The target was a periplasmic heavy metal sensor from Mesonia, or possibly one domain of it: MKSIISLLLIGFLTINIQAQEVLASEVTPQIEQQVENEVKILKNKLALTGKQESLIRLKLKNFGVKEQEIIKSSLQPEEKKKAVMALKQNEVLEMRNILTDAQYNQYVSMMLEKK

The starting binder was a nanobody of 126 residues: QVQLVESGGGLVQAGGSLRLSCAASGRTSGIFFLGWFRQAQGKEREFVATIFPITGITYYTNSVKGRFTISRDDATNTVYLQMNSLKPEDTAIYYCAARAFMFNFGPDPLDQDTYWGQGTQVTVSS

The two are predicted to dock like this:
Amino acid sequence: MKSIISLLLIGFLTINIQAQEVLASEVTPQIEQQVENEVKILKNKLALTGKQESLIRLKLKNFGVKEQEIIKSSLQPEEKKKAVMALKQNEVLEMRNILTDAQYNQYVSMMLEKK
Amino acid sequence: QVQLVESGGGLVQAGGSLRLSCAASGRTSGIFFLGWFRQAQGKEREFVATIFPITGITYYTNSVKGRFTISRDDATNTVYLQMNSLKPEDTAIYYCAARAFMFNFGPDPLDQDTYWGQGTQVTVSS
């Protein structure tokens, strides 16, 4: 009796590896430009280290790809708006894992005070 | 456009409590971010607390953590700031702020600016 279970396990591993590769390959020039613009602002305002900068760049690329997937989806316009709002709130939360407490305080303040 | 109206400020002795309210009206469906700032006389406006409406995630500046609690009533589009154990250094004008959401790659943001209320004075006497 061959291995429906083995195929499923291979499929799960393949999906995880493929998800990373798909995200990298789906980074468009528009996403790259937006991410670089945002990273430059954050680097200057928060005095990011090189390590923080690299981690934030990767994270913002991944969120950009996810935002485009939602925009391209068949969801209704109001559901797209809600999904992207939730995605952005998760982005802000994940920055806590990269930034110091002082940097994060300033980051949240910047997000609210933009004109 | 979004209108924000603060209330609940006043004069209170140190150690006392106040509850601020911020009622949001108008085109509120796209509000991404709600929070409180304060500005003491002669100082720059500073961030106090925020709540994200969809996830319910809250964040506080360190000087108020453990003393202030932000909450939201979705049914009335009202955000509250419960301020306990008040200190004279909490004396300031408190402003409600709302930021509308904007797609990075979409064509139709509700609004690109931050909306501010008129402010409500909180005075903590020693």

Let's begin with the site, which was almost entirely helical. The nanobody's CDR1 and CDR2 loops met the target around Met85 and Gln89, and CDR3 reached across to the target's Glu67 and Ile71. Framework residues covered the target's Val108, Leu112 and Glu113.

Every structure here, and every gain, loss or tie, was a computational estimate rather than a measurement. Each candidate was built from the best design so far, the template, and compared with it. Numbering runs sequentially along each chain and follows no antibody scheme.

## Candidate 1: F103Y

We start in CDR3, where F103Y added a hydroxyl to a ring lying against the target's Ile71, Lys80, Lys81 and Val84. Predicted binding was about the same, so the template stayed. Tyrosine kept Ile71 and Val84 but let go of the lysines, suggesting that the hydrophobic contacts were the ring's main contribution.

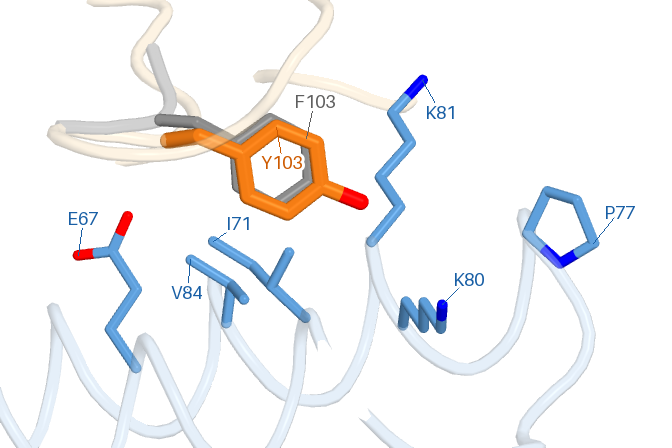
F103Y near the target's Ile71, Lys81 and Val84, with the old side chain gray, the new one orange and target residues blue. The close-ups each come from a single predicted structure, whose polar contacts are dashed; a bond that most other predictions lack is treated as absent in the text.

## Candidate 2: G35Y

G35Y put a large ring at a CDR1 glycine that only grazed the target's Leu112. This candidate was predicted to bind far worse and was dropped. The complex could not be modelled with confidence, so we have no new contacts to read. Perhaps there was simply no room for a bulky side chain.

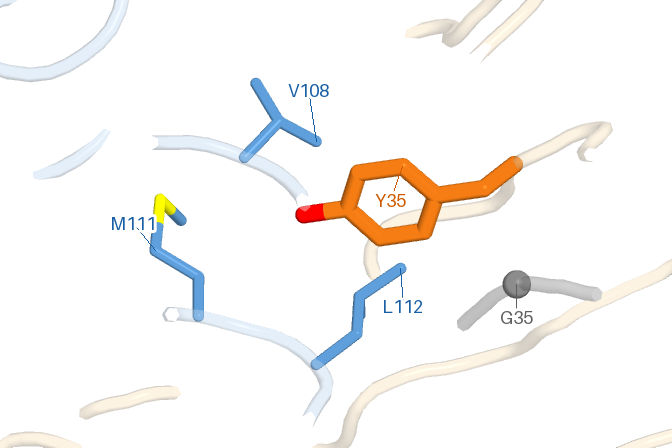
G35Y beside the target's Val108, Met111 and Leu112.

## Candidate 3: T50I

In CDR2, T50I replaced a threonine in marginal contact with the target's Val108 and Leu112. The edit was predicted to make binding worse and was not kept. Isoleucine did settle against Val108, but the binder's Phe37 and Arg45 lost the target's Glu113, salt bridge included, and its Phe47 lost Ser109. The extra bulk may have nudged the framework away.

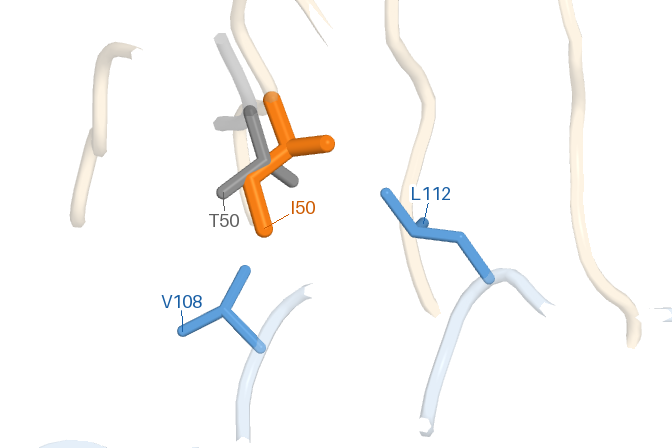
T50I with the target's Val108 and Leu112.

## Candidate 4: I54S/F101D

I54S/F101D made two hydrophobic residues polar. The binder's Ile54 had rested on the target's Lys82, Met85, Ala86 and Gln89, and its Phe101 on Val84 and Met85. Together the edits were predicted to bind worse, and both were discarded. Serine kept Ala86 and hydrogen-bonded to Gln89, while aspartate found no stable partner. Uncovering Met85 was a plausible cost, though we cannot divide the blame.

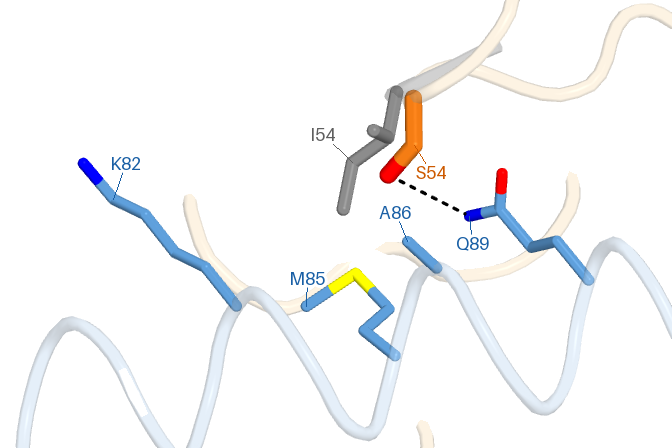
I54S among the target's Lys82, Met85, Ala86 and Gln89.

## Candidate 5: N104S

N104S shortened a CDR3 residue whose backbone hydrogen-bonded to the target's Glu67. The prediction showed no real change, and the template stood. Serine made the same bond, as we might expect when a contact belongs to the main chain.

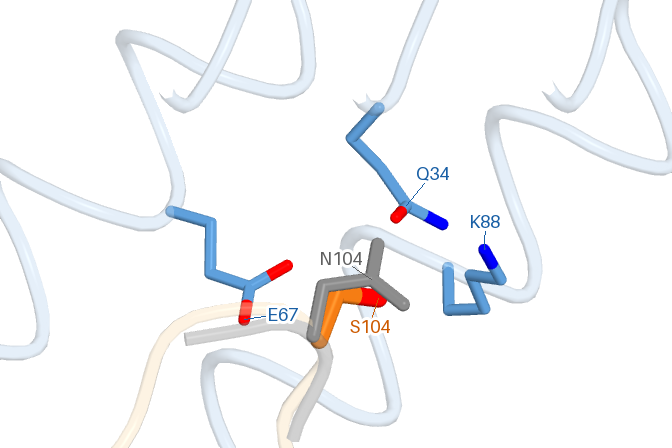
N104S near the target's Gln34, Glu67 and Lys88.

## Candidate 6: T55I/F103Y

T55I/F103Y combined a CDR2 edit with the earlier tyrosine. The binder's Thr55 had hydrogen-bonded to the target's Gln89 through both backbone and side chain, and Phe103 had touched Ile71, Lys80, Lys81 and Val84. The pair was predicted to bind better and became the template.

Ile55 kept the backbone bond and spread over the target's Gln89, Asn90 and Leu93, while Tyr103 again held Ile71 and Val84. Since F103Y alone had been neutral, the isoleucine was the likelier source of the gain. Covering more of the helix apparently outweighed a side-chain hydrogen bond.

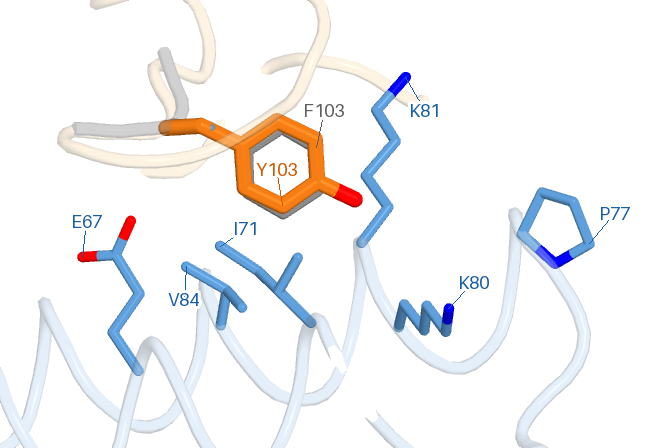
F103Y near the target's Glu67, Ile71, Lys81 and Val84.

## Candidate 7: Y59V

Y59V removed a CDR2 ring that lay across the target's Tyr104, Asn105 and Val108. The candidate was predicted to bind about as well as the template and was not adopted. Valine still reached Tyr104 and Val108. Nearby, the binder's Thr61 lost its hydrogen bond to the target's Asn105 while its Asn62 gained one, so small losses and gains may have cancelled.

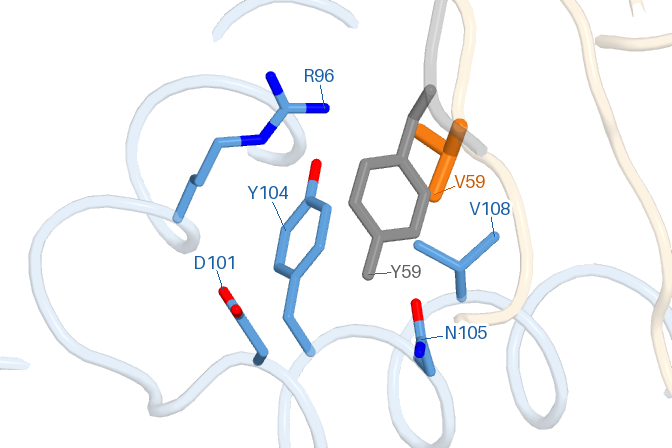
Y59V facing the target's Tyr104, Asn105 and Val108.

## Candidate 8: F32A

Back in CDR1, F32A stripped away a ring that leaned on the target's Gln89, to which this residue's backbone also hydrogen-bonded. Predicted binding was better, and the edit went into the template. Alanine preserved the bond and touched the target's Met85, while the binder's neighbouring Phe33 gained Gln89 and Val92. Removing one ring may have let the next sit more snugly.

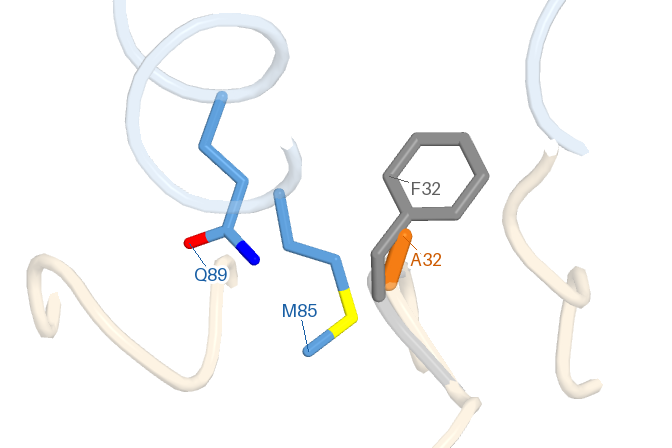
F32A with the target's Met85 and Gln89.

## Candidate 9: R99Y

R99Y replaced a CDR3 arginine that pressed against the target's Leu112 and Lys114, close to the lysine's own positive charge. The result was predicted to bind far worse, so arginine stayed. Tyrosine touched only the target's Met111, and the binder's Phe47, Thr61 and Phe105 each lost a contact. Any relief from repulsion was seemingly outweighed by losing a long, flexible side chain that fitted here.

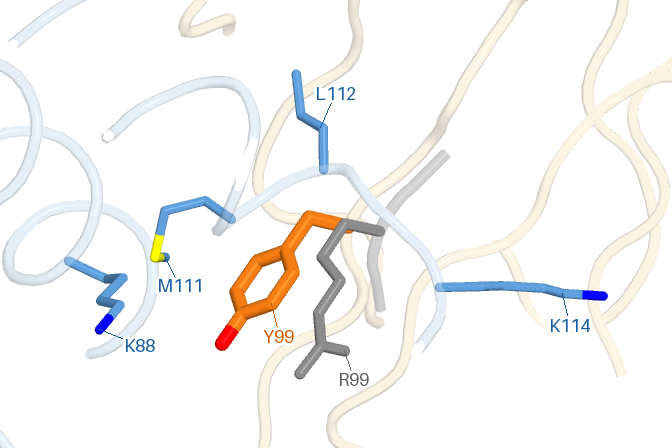
R99Y near the target's Met111, Leu112 and Lys114.

## Candidate 10: A32Q

A32Q lengthened the binder's alanine, which touched the target's Met85 and bonded to Gln89 through its backbone. This candidate was predicted to bind better and took over as the template. Glutamine kept those contacts, lay along Lys88, and added hydrogen bonds to the Met85 backbone and to Gln89. A slender side chain with a polar tip probably offered reach without a ring's bulk.

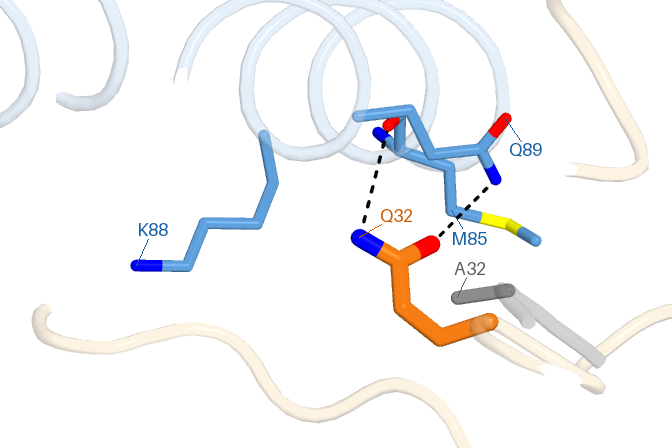
A32Q among the target's Met85, Lys88 and Gln89.

## Candidate 11: Q32F/T114D

Q32F/T114D restored the original ring and put an acid in CDR3. The binder's Gln32 had engaged the target's Met85, Lys88 and Gln89, and its Thr114 had hydrogen-bonded to the Leu112 backbone. Binding was predicted to be far worse, and neither edit survived.

Phe32 touched the same residues without the side-chain hydrogen bonds, and the binder's Phe33 lost the target's Val92. Asp114 met the target's Lys114 but formed no salt bridge and gave up the Leu112 bond. The result fitted our earlier ranking at position 32, although the aspartate may have contributed too.

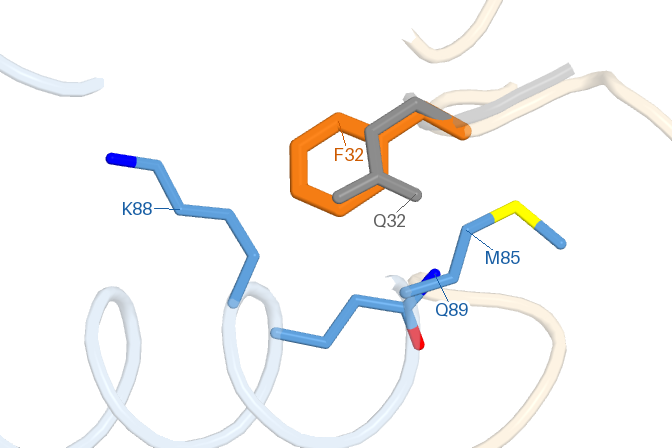
Q32F with the target's Met85, Lys88 and Gln89.

## Candidate 12: S29E

S29E introduced a negative charge in CDR1, where serine just brushed the target's Lys81 and Met85. Predicted binding was essentially unchanged, and so was the template. Glutamate remained just as peripheral. An opposite charge nearby was evidently not enough to produce a salt bridge.

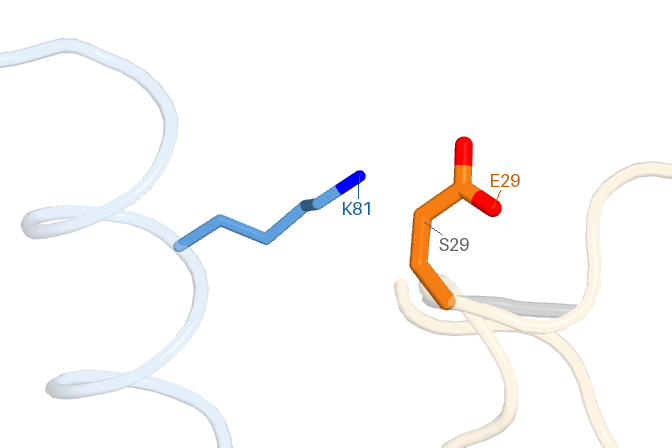
S29E and the target's Lys81.

## Candidate 13: T50S

T50S took a methyl group from the binder's Thr50, which by now sat against the target's Val108. Small as it was, the edit was predicted to make binding far worse and was rejected. Serine hardly reached Val108 or Leu112, and the binder's Phe52 and Tyr103 lost contacts with Leu93 and Lys81, respectively. With isoleucine also disfavored, threonine looked like a close fit in size, though the contacts did not fully explain so large a drop.

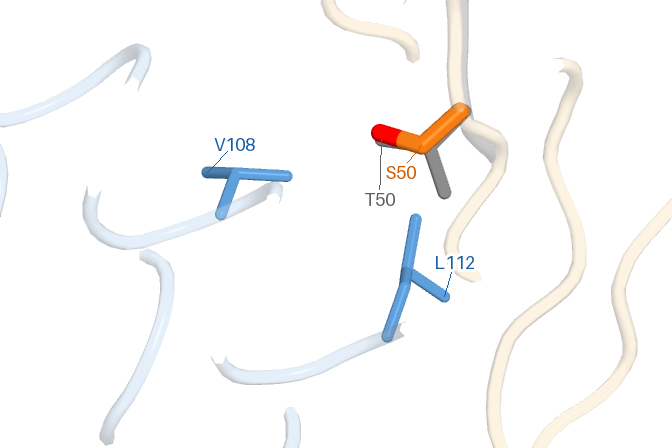
T50S beside the target's Val108 and Leu112.

## Candidate 14: I57F

I57F enlarged a CDR2 residue whose only partner was the target's Leu93. It was predicted to bind better, giving us a new template. The ring kept Leu93 and extended to the target's Arg96 and Tyr104, and elsewhere the binder's Ser29 gained a hydrogen bond to Lys81. An aromatic face suits both arginine and tyrosine as neighbours, so bridging them probably helped.

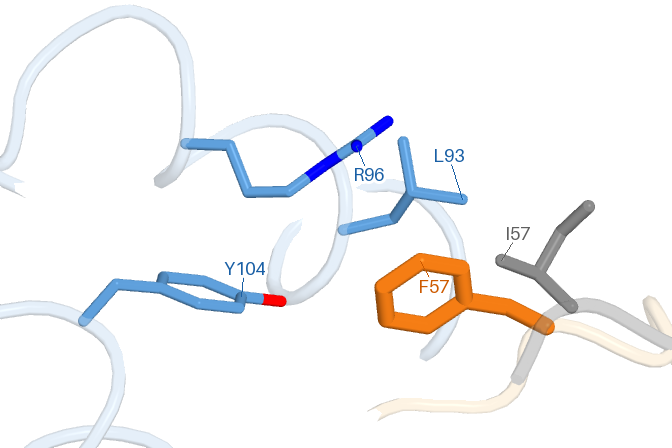
I57F with the target's Leu93, Arg96 and Tyr104.

## Candidate 15: G35E/R99Y

G35E/R99Y changed two binder residues near the target's Leu112. Gly35 had scarcely met it, whereas Arg99 had lain against Leu112 and Lys114 and hydrogen-bonded to the Met111 backbone. The pair was predicted to bind far worse and was set aside. No reliable arrangement of the complex emerged. R99Y had already been costly alone, so we cannot tell what the glutamate did.

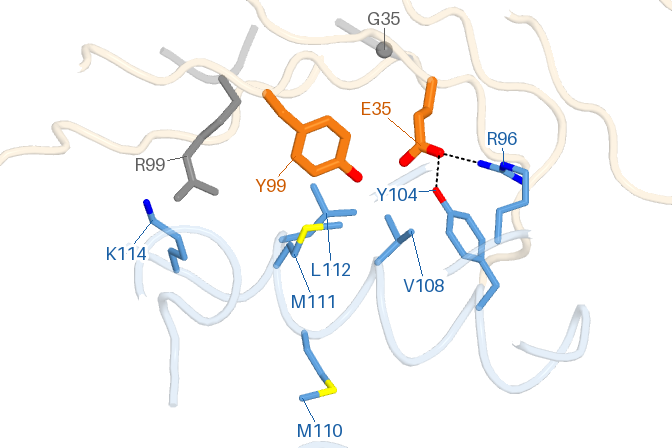
G35E/R99Y near the target's Val108, Met111, Leu112 and Lys114.

## Candidate 16: F105E

F105E put an acid in place of a CDR3 ring that touched the target's Gln30, Ile31, Gln34, Gly64 and Gln68, with a backbone bond to Glu67. The candidate was predicted to bind about equally well, leaving the template in place. Yet glutamate held no lasting contact, and a few others vanished elsewhere. The contacts did not explain this tie, though the patch may have contributed less than its size suggested.

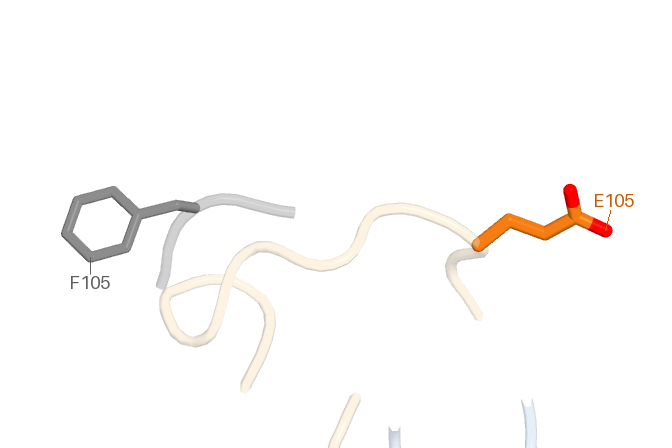
F105E with the old binder laid onto the new pose, and no target residue close enough to be drawn.

## Candidate 17: L34F

L34F enlarged a CDR1 leucine that only skimmed the target's Leu112. Predicted binding hardly moved, and the edit was not carried forward. The ring came no more into play, and binder residues Ser29, Ile54 and Ala97 each shed a contact. This side chain probably pointed mostly away from the target.

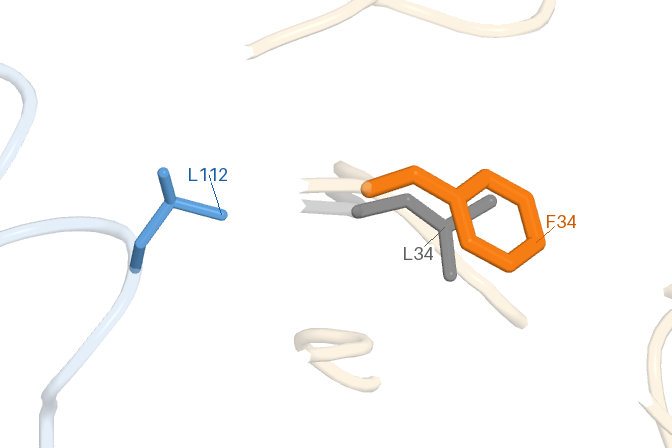
L34F and the target's Leu112.

## The overall best

The best design was candidate 14, which carried F32Q/T55I/I57F/F103Y. Its interface was modelled with confidence, and it was predicted to bind far better than the starting nanobody.

Its sequence was: QVQLVESGGGLVQAGGSLRLSCAASGRTSGIQFLGWFRQAQGKEREFVATIFPIIGFTYYTNSVKGRFTISRDDATNTVYLQMNSLKPEDTAIYYCAARAFMYNFGPDPLDQDTYWGQGTQVTVSS

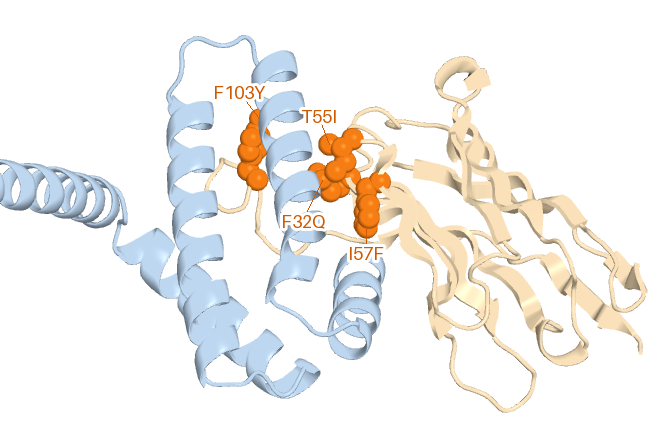
The final complex, with the target pale blue, the binder pale orange and the side chains that differ from the start as orange spheres.

So what did this target want from a binder? Along the target's helix from Met85 to Arg96, the predictions favored a slim polar glutamine at binder position 32, a hydrophobic isoleucine at 55 and an aromatic ring at 57, with backbone bonds to Gln89 preserved. They also favored keeping binder positions 54 and 101 hydrophobic, although those were changed only together.

Around the target's Val108 and Leu112, they favored what the binder already had: glycine at 35, threonine at 50 and arginine at 99, beside framework contacts from Phe37, Arg45 and Phe47. Binder positions 29, 34, 59, 103, 104 and 105 tolerated the substitutions tried. The changes to avoid, as predicted, were a ring at 32, 35 or 99 and either a larger or a smaller side chain at 50.